# Mutating a minibinder against a MoaD/ThiS family protein

Our target was a MoaD/ThiS family protein from Bacillota.

Target sequence: MQVINTGNVPDKKLITVVLRSHINPSPNLEGFSIGKKMQVKLPYDMCLDEFLKTFFHENLNEIGLIAINGRMVNSRRTLSEGDFIDIFSRIAGG

Starting binder sequence: SRTIEIFAFVNADALLAAGREAVTFGSDDPNPPEALLDAIAAELVEMVRDDDPRDEFYVDVGDRRYEVFAFQSEDDDRLFGVFVRLVAEEAAQ

Every structure and binding outcome we will discuss was predicted from modeled complexes, and none was measured.

## Glutamate 74 to tyrosine, leucine 79 to methionine

We began with one mutation in a binder loop and one in strand 5, and the calculation disfavored the pair. Originally, Glu74 formed a salt bridge with target Arg77, while Leu79 rested against target Met72. Tyrosine cannot supply that negative charge, which may have mattered, but the mutant could not be placed reliably. The starting sequence remained our working design.

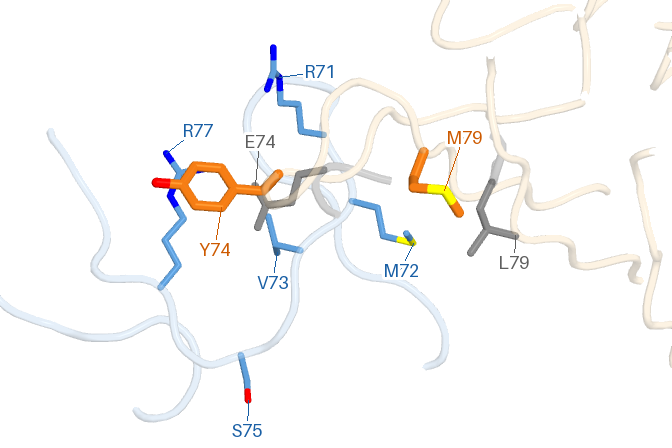
Binder glutamate 74 to tyrosine and leucine 79 to methionine near target Met72, Val73 and Arg77, with old side chains gray, new ones orange and target residues blue. These views use one predicted model apiece and draw its polar contacts as dashes; the text goes by what most predictions agree on, which may be fewer bonds.

## Glutamate 5 to serine, phenylalanine 69 to threonine

These mutations, in strands 1 and 4, were predicted to impair binding severely. Glu5 had hydrogen-bonded to target Ser89, and Phe69 had lain against target Arg20, His22 and Phe88. Two smaller side chains plausibly left too little contact surface, though the model offered no dependable arrangement to inspect.

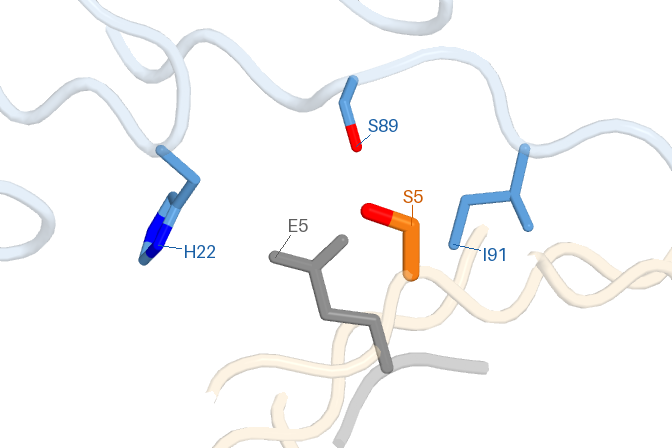
Binder glutamate 5 to serine, overlaid on the earlier pose, near target His22, Ser89 and Ile91.

## Threonine 3 to serine, glutamate 5 to threonine, phenylalanine 83 to histidine

Here two mutations fell in strand 1 and one in strand 5, and the calculation favored the combination. Thr3 had made no lasting contact, but Ser3 hydrogen-bonded to target Ser89 and the Ala92 backbone. Thr5 exchanged glutamate's contacts with target Ser89 and Ile91 for packing against Gly64 and Arg90, plus hydrogen bonds to the Ser89 and Arg90 backbone. His83, like phenylalanine, lay against target Phe88.

Notice that the binder also shifted: Phe7 moved from target Ile91 to Met72, and Glu56 lost its salt bridge to target Arg20. My inference is that short polar side chains let strand 1 pair with the target's tail, although we cannot credit any single mutation. All three entered the working design.

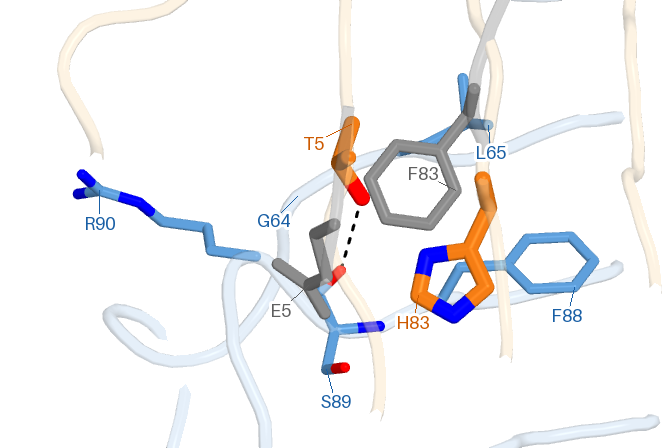
Binder glutamate 5 to threonine and phenylalanine 83 to histidine near target Gly64, Phe88, Ser89 and Arg90, with the old binder overlaid on the new pose.

## Asparagine 11 to proline, glutamine 72 to arginine

This pair, in a loop and strand 4, was predicted to improve binding. Position 11 had no persistent target contact before or after. Arg72 kept glutamine's backbone hydrogen bonds to target Arg71 and Met72 and added packing against Arg71, while binder Ile4 reached target Ile91. Arginines can stack despite their like charges, and proline can stiffen a loop, so either might have helped. Both were carried forward.

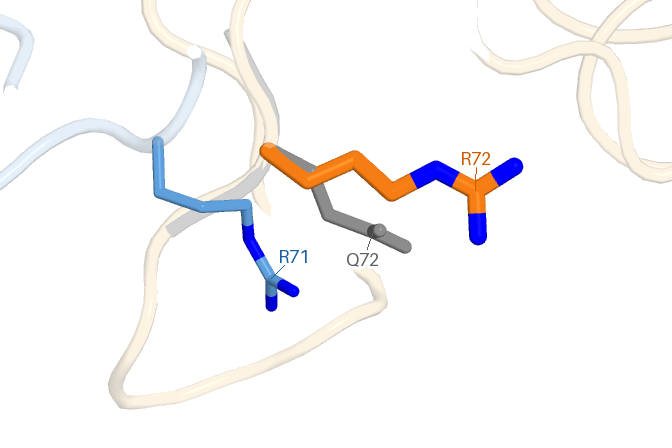
Binder glutamine 72 to arginine beside target Arg71.

## Threonine 5 to tryptophan, glutamate 74 to glutamine

The calculation strongly disfavored this strand 1 and loop mutant. Trp5 touched target Gly64 and Leu65 but lost threonine's hydrogen bonds to Ser89 and Arg90, and Ser3 lost its backbone pairing with target Ala92. Gln74 held on to target Met72 and Val73 without the Arg77 salt bridge. So we may have seen two costs at once: a bulky ring disturbing the strand pairing, and a missing charge.

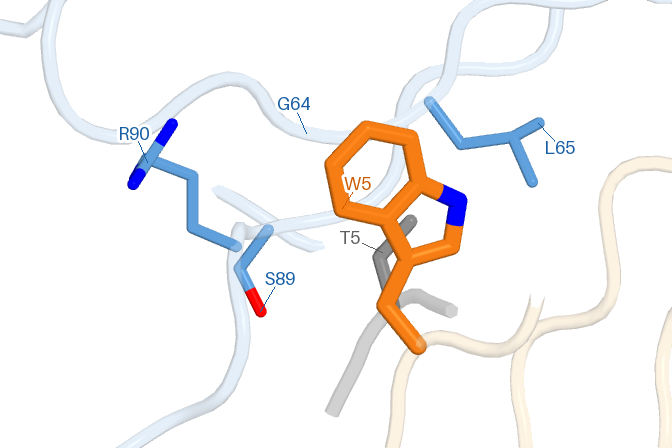
Binder threonine 5 to tryptophan near target Gly64, Leu65, Ser89 and Arg90.

## Serine 1 to glutamate, aspartate 77 to lysine

With these two loop mutations, predicted binding fell sharply. Ser1 had only grazed target Ala92 and Gly93, whereas Asp77 had formed a salt bridge with target Arg71. Neither replacement held a contact, and binder Arg72 and Ser73 lost their hydrogen bonds to Arg71 too. Reversing the charge near that arginine seems the likelier cause, despite a new salt bridge from binder Asp28 to target Arg90.

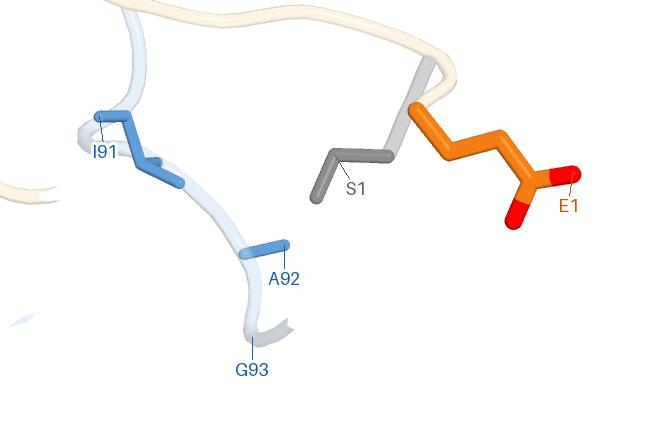
Binder serine 1 to glutamate near target Ile91, Ala92 and Gly93.

## Threonine 5 to alanine, glutamate 74 to arginine

Back at positions 5 and 74, this mutant was heavily disfavored by the calculation. No trustworthy complex emerged, so we can only reason from chemistry. Alanine removed the hydroxyl and some of the bulk that Thr5 had presented to target Gly64, Ser89 and Arg90. Arginine put a positive charge where glutamate had paired with target Arg77.

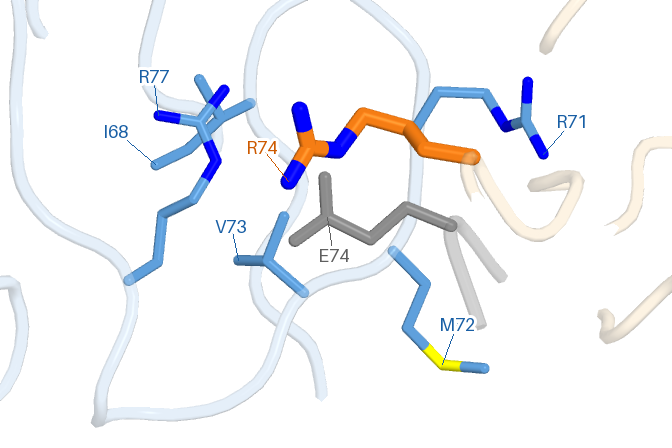
Binder glutamate 74 to arginine, overlaid on the earlier pose, near target Arg71, Met72, Val73 and Arg77.

## Phenylalanine 7 to glutamine, leucine 79 to glycine

Mutating strands 1 and 5 this way was predicted to impair binding greatly. Phe7 and Leu79 had both pressed against target Met72, whose side chain suits nonpolar neighbors. A polar amide and a glycine probably stripped away that cover, and glycine may also have loosened the strand. The mutant's position on the target remained uncertain.

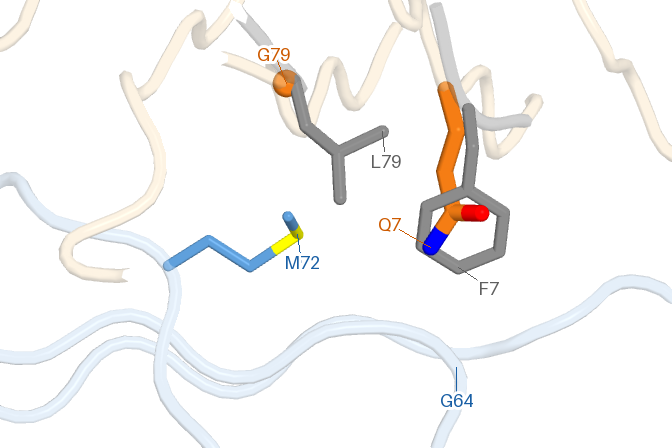
Binder phenylalanine 7 to glutamine and leucine 79 to glycine near target Gly64 and Met72.

## Arginine 72 to histidine, glutamate 74 to methionine, valine 82 to leucine

These mutations spanned strand 4, the following loop and strand 5, and the calculation disfavored them by a wide margin. Arg72 had packed against target Arg71, Glu74 had paired with target Arg77, and Val82 had just brushed target Leu65. Methionine could not preserve the salt bridge, but without a credible model we could not apportion the loss.

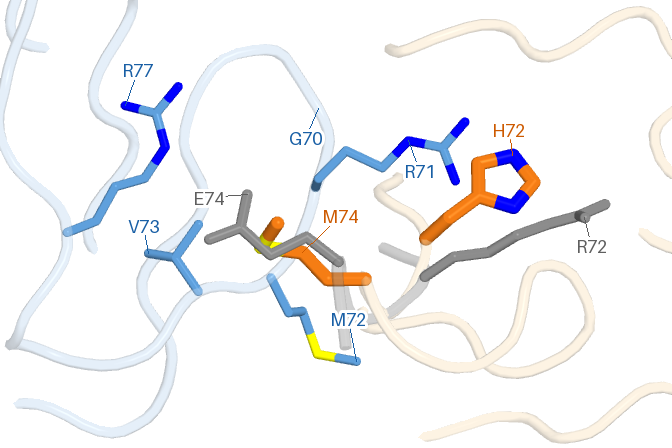
Binder arginine 72 to histidine and glutamate 74 to methionine near target Arg71, Met72, Val73 and Arg77.

## Phenylalanine 71 to methionine, glycine 81 to leucine

A large drop in predicted binding followed these mutations in strands 4 and 5. Consider where Phe71 sat: against target Leu65, Ala67, Gly70, Met72 and Phe88, a mostly nonpolar patch. Flexible methionine may have filled it less well, and leucine may have crowded target Leu65 and Met72, which Gly81 had lightly touched. No reliable pose was available to check either idea.

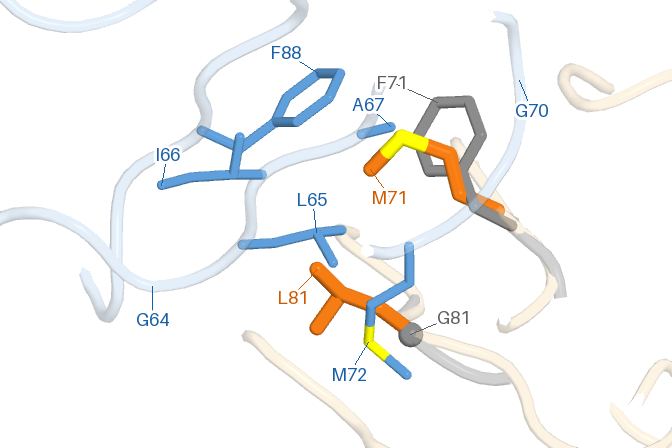
Binder phenylalanine 71 to methionine and glycine 81 to leucine, overlaid on the earlier pose, near target Leu65, Ala67, Met72 and Phe88.

## Phenylalanine 69 to leucine, serine 73 to leucine, valine 82 to tyrosine

This mutant, altered in the same two strands and the loop between them, was strongly disfavored in the calculation. It removed the Phe69 ring from target Phe88, and enlarged both Ser73, whose backbone had bonded to target Arg71, and Val82, near target Leu65. Lost aromatic packing or crowding could explain the result, though the model never settled on a convincing complex.

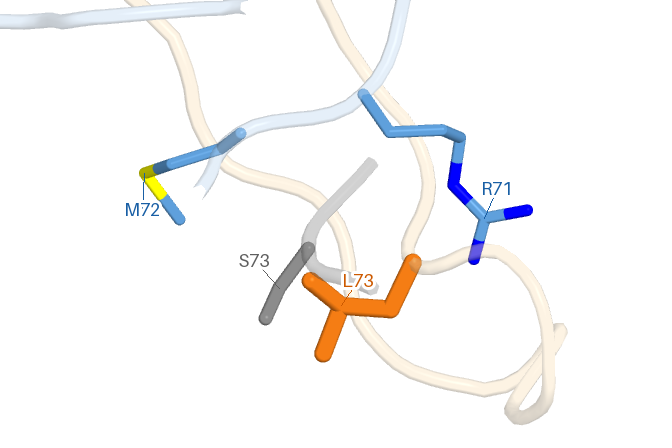
Binder serine 73 to leucine, overlaid on the earlier pose, near target Arg71 and Met72.

## Arginine 2 to tyrosine, serine 73 to aspartate

Both mutations lay in loops, and together they were predicted to impair binding. Arg2 had rested on target Gly93, but Tyr2 only skimmed Ala92 and Gly93. Asp73 kept serine's backbone bond to target Arg71 and added contact with Met72. Meanwhile, binder Phe71 and Arg72 lost their hold on Arg71, which perhaps outweighed the new contacts here and elsewhere.

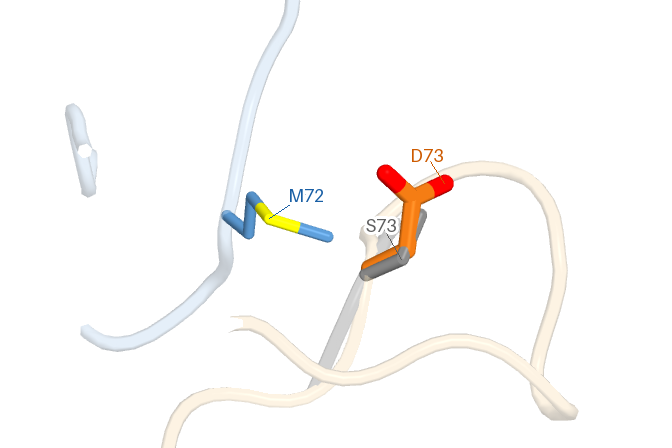
Binder serine 73 to aspartate beside target Met72.

## Arginine 2 to proline, arginine 54 to serine

The calculation favored this pair, in the opening loop and strand 3. Pro2 lay against target Gly94, where arginine had met Gly93. Ser54 packed against target Gly70, where arginine had found no stable partner. Ser3 regained a hydrogen bond to target Ser89, although binder Phe71 and Arg72 stopped packing against target Arg71, and Ile4 left target Ile91. Shedding two positive charges may have suited this arginine-rich surface. Both mutations joined the working design.

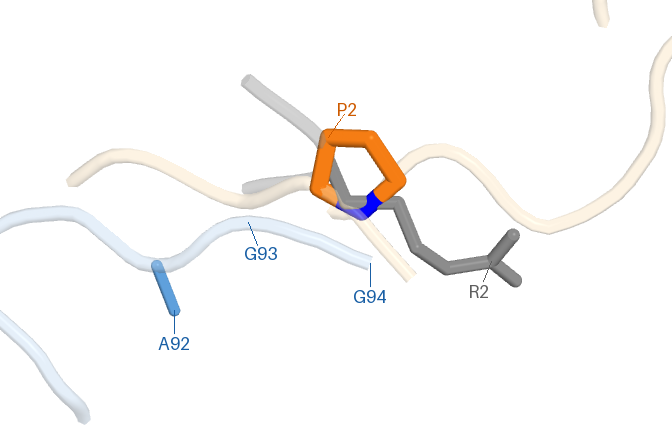
Binder arginine 2 to proline near target Ala92, Gly93 and Gly94.

## Proline 53 to valine, phenylalanine 71 to methionine, histidine 83 to tryptophan

Together, these mutations in a loop and strands 4 and 5 were predicted to impair binding substantially. Val53 touched target Arg71, as proline had. Met71 retained target Ala67, Gly70 and Phe88 but lost Leu65 and Met72, consistent with methionine covering the patch less fully. Trp83 kept histidine's links to target Phe88 and Ser89 and reached His22, yet Ser3 lost its pairing with target Ala92. Extra contacts, you see, did not guarantee a better prediction.

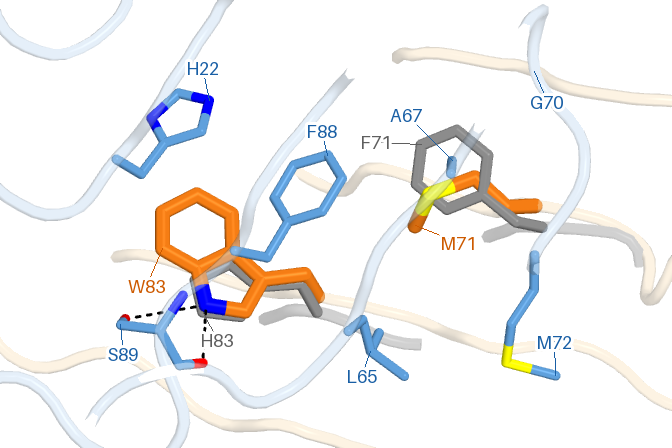
Binder phenylalanine 71 to methionine and histidine 83 to tryptophan near target His22, Leu65, Met72, Phe88 and Ser89.

## Serine 3 to valine, aspartate 75 to histidine

This strand 1 and loop mutant was disfavored by the calculation. His75 preserved aspartate's hydrogen bond to target Asn74 and added packing. Val3, however, lost serine's bonds to target Ser89 and Ala92, and Thr5 lost its bonds to Ser89 and Arg90. A branched side chain without a hydroxyl may have unsettled the pairing along the tail.

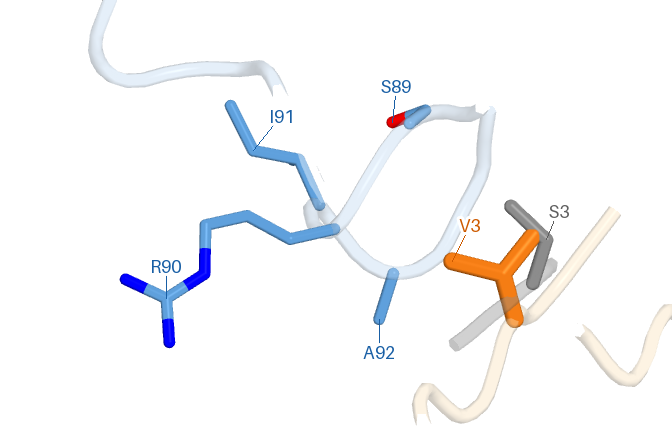
Binder serine 3 to valine near target Ser89, Arg90, Ile91 and Ala92.

## Glutamate 74 to aspartate, leucine 79 to glycine

Predicted binding suffered badly with these mutations in the loop and strand 5. Asp74 kept all of glutamate's contacts, including the salt bridge to target Arg77, while Gly79 lost only a faint touch on target Met72. Those local changes hardly explain the result. Farther away, Thr5 let go of target Arg90 and Arg72 lost its bond to target Arg71, so glycine may have loosened the binder's sheet.

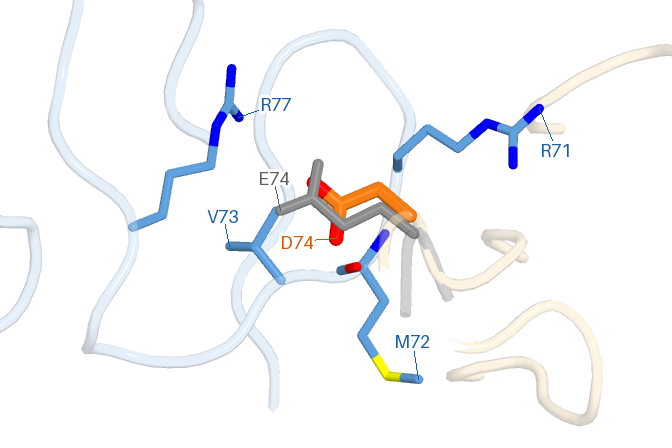
Binder glutamate 74 to aspartate near target Arg71, Met72, Val73 and Arg77.

## Serine 3 to asparagine, arginine-derived serine 54 to aspartate

These mutations in strands 1 and 3 were predicted to impair binding. Asp54 met target Gly70 just as serine had. Asn3 paired its backbone with target Arg90 instead of Ala92, while Thr5 lost Arg90 and Pro2 lost target Gly94. That suggests the tail slipped into a less favorable alignment.

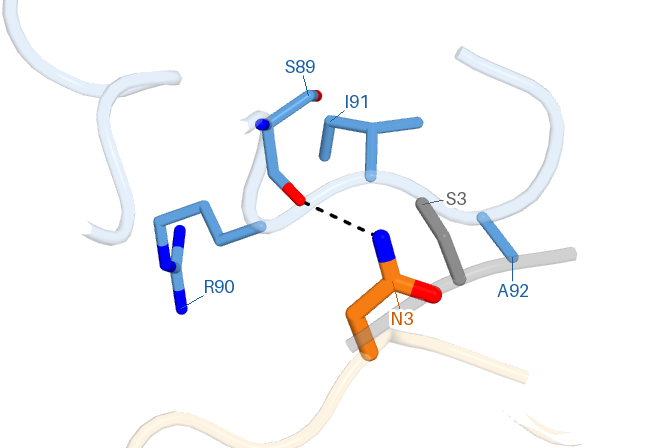
Binder serine 3 to asparagine near target Ser89, Arg90, Ile91 and Ala92.

## What the predictions favored

The best design overall carried Pro2, Ser3, Thr5, Pro11, Ser54, Arg72 and His83. The calculation favored it strongly over the start and modeled its interface with confidence.

Final binder sequence: SPSITIFAFVPADALLAAGREAVTFGSDDPNPPEALLDAIAAELVEMVRDDDPSDEFYVDVGDRRYEVFAFRSEDDDRLFGVHVRLVAEEAAQ

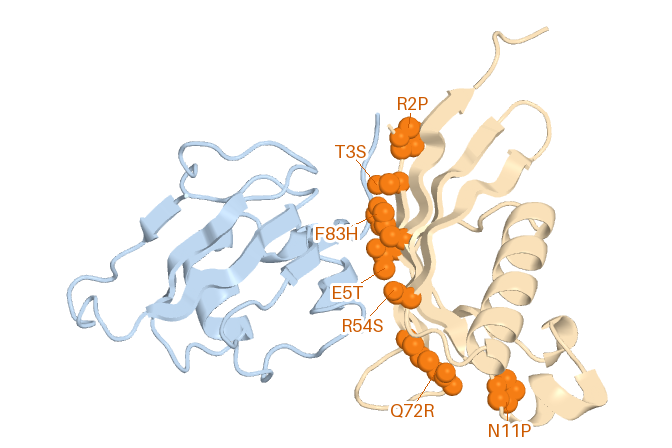
The final complex, with the target pale blue, the binder pale orange and side chains that differ from the start as orange spheres.

So what did this target want? Remember that mutations always came in groups, so individual preferences are inferences. Along the target's tail, from Ser89 to Ala92, the predictions favored backbone pairing with small hydroxyl-bearing residues, Ser3 and Thr5. On the nonpolar patch they favored aromatic Phe71, with Phe7 against target Met72, and Phe69 and His83 against target Phe88. Binder positions 72 and 74 bonded to the target's Met72 backbone, and acidic Glu74 and Asp77 suited target Arg77 and Arg71, respectively.

The predictions argued against larger side chains at binder positions 3 and 5, losing the rings at 7, 69 or 71, glycine at 79, and positive charge at 74 or 77.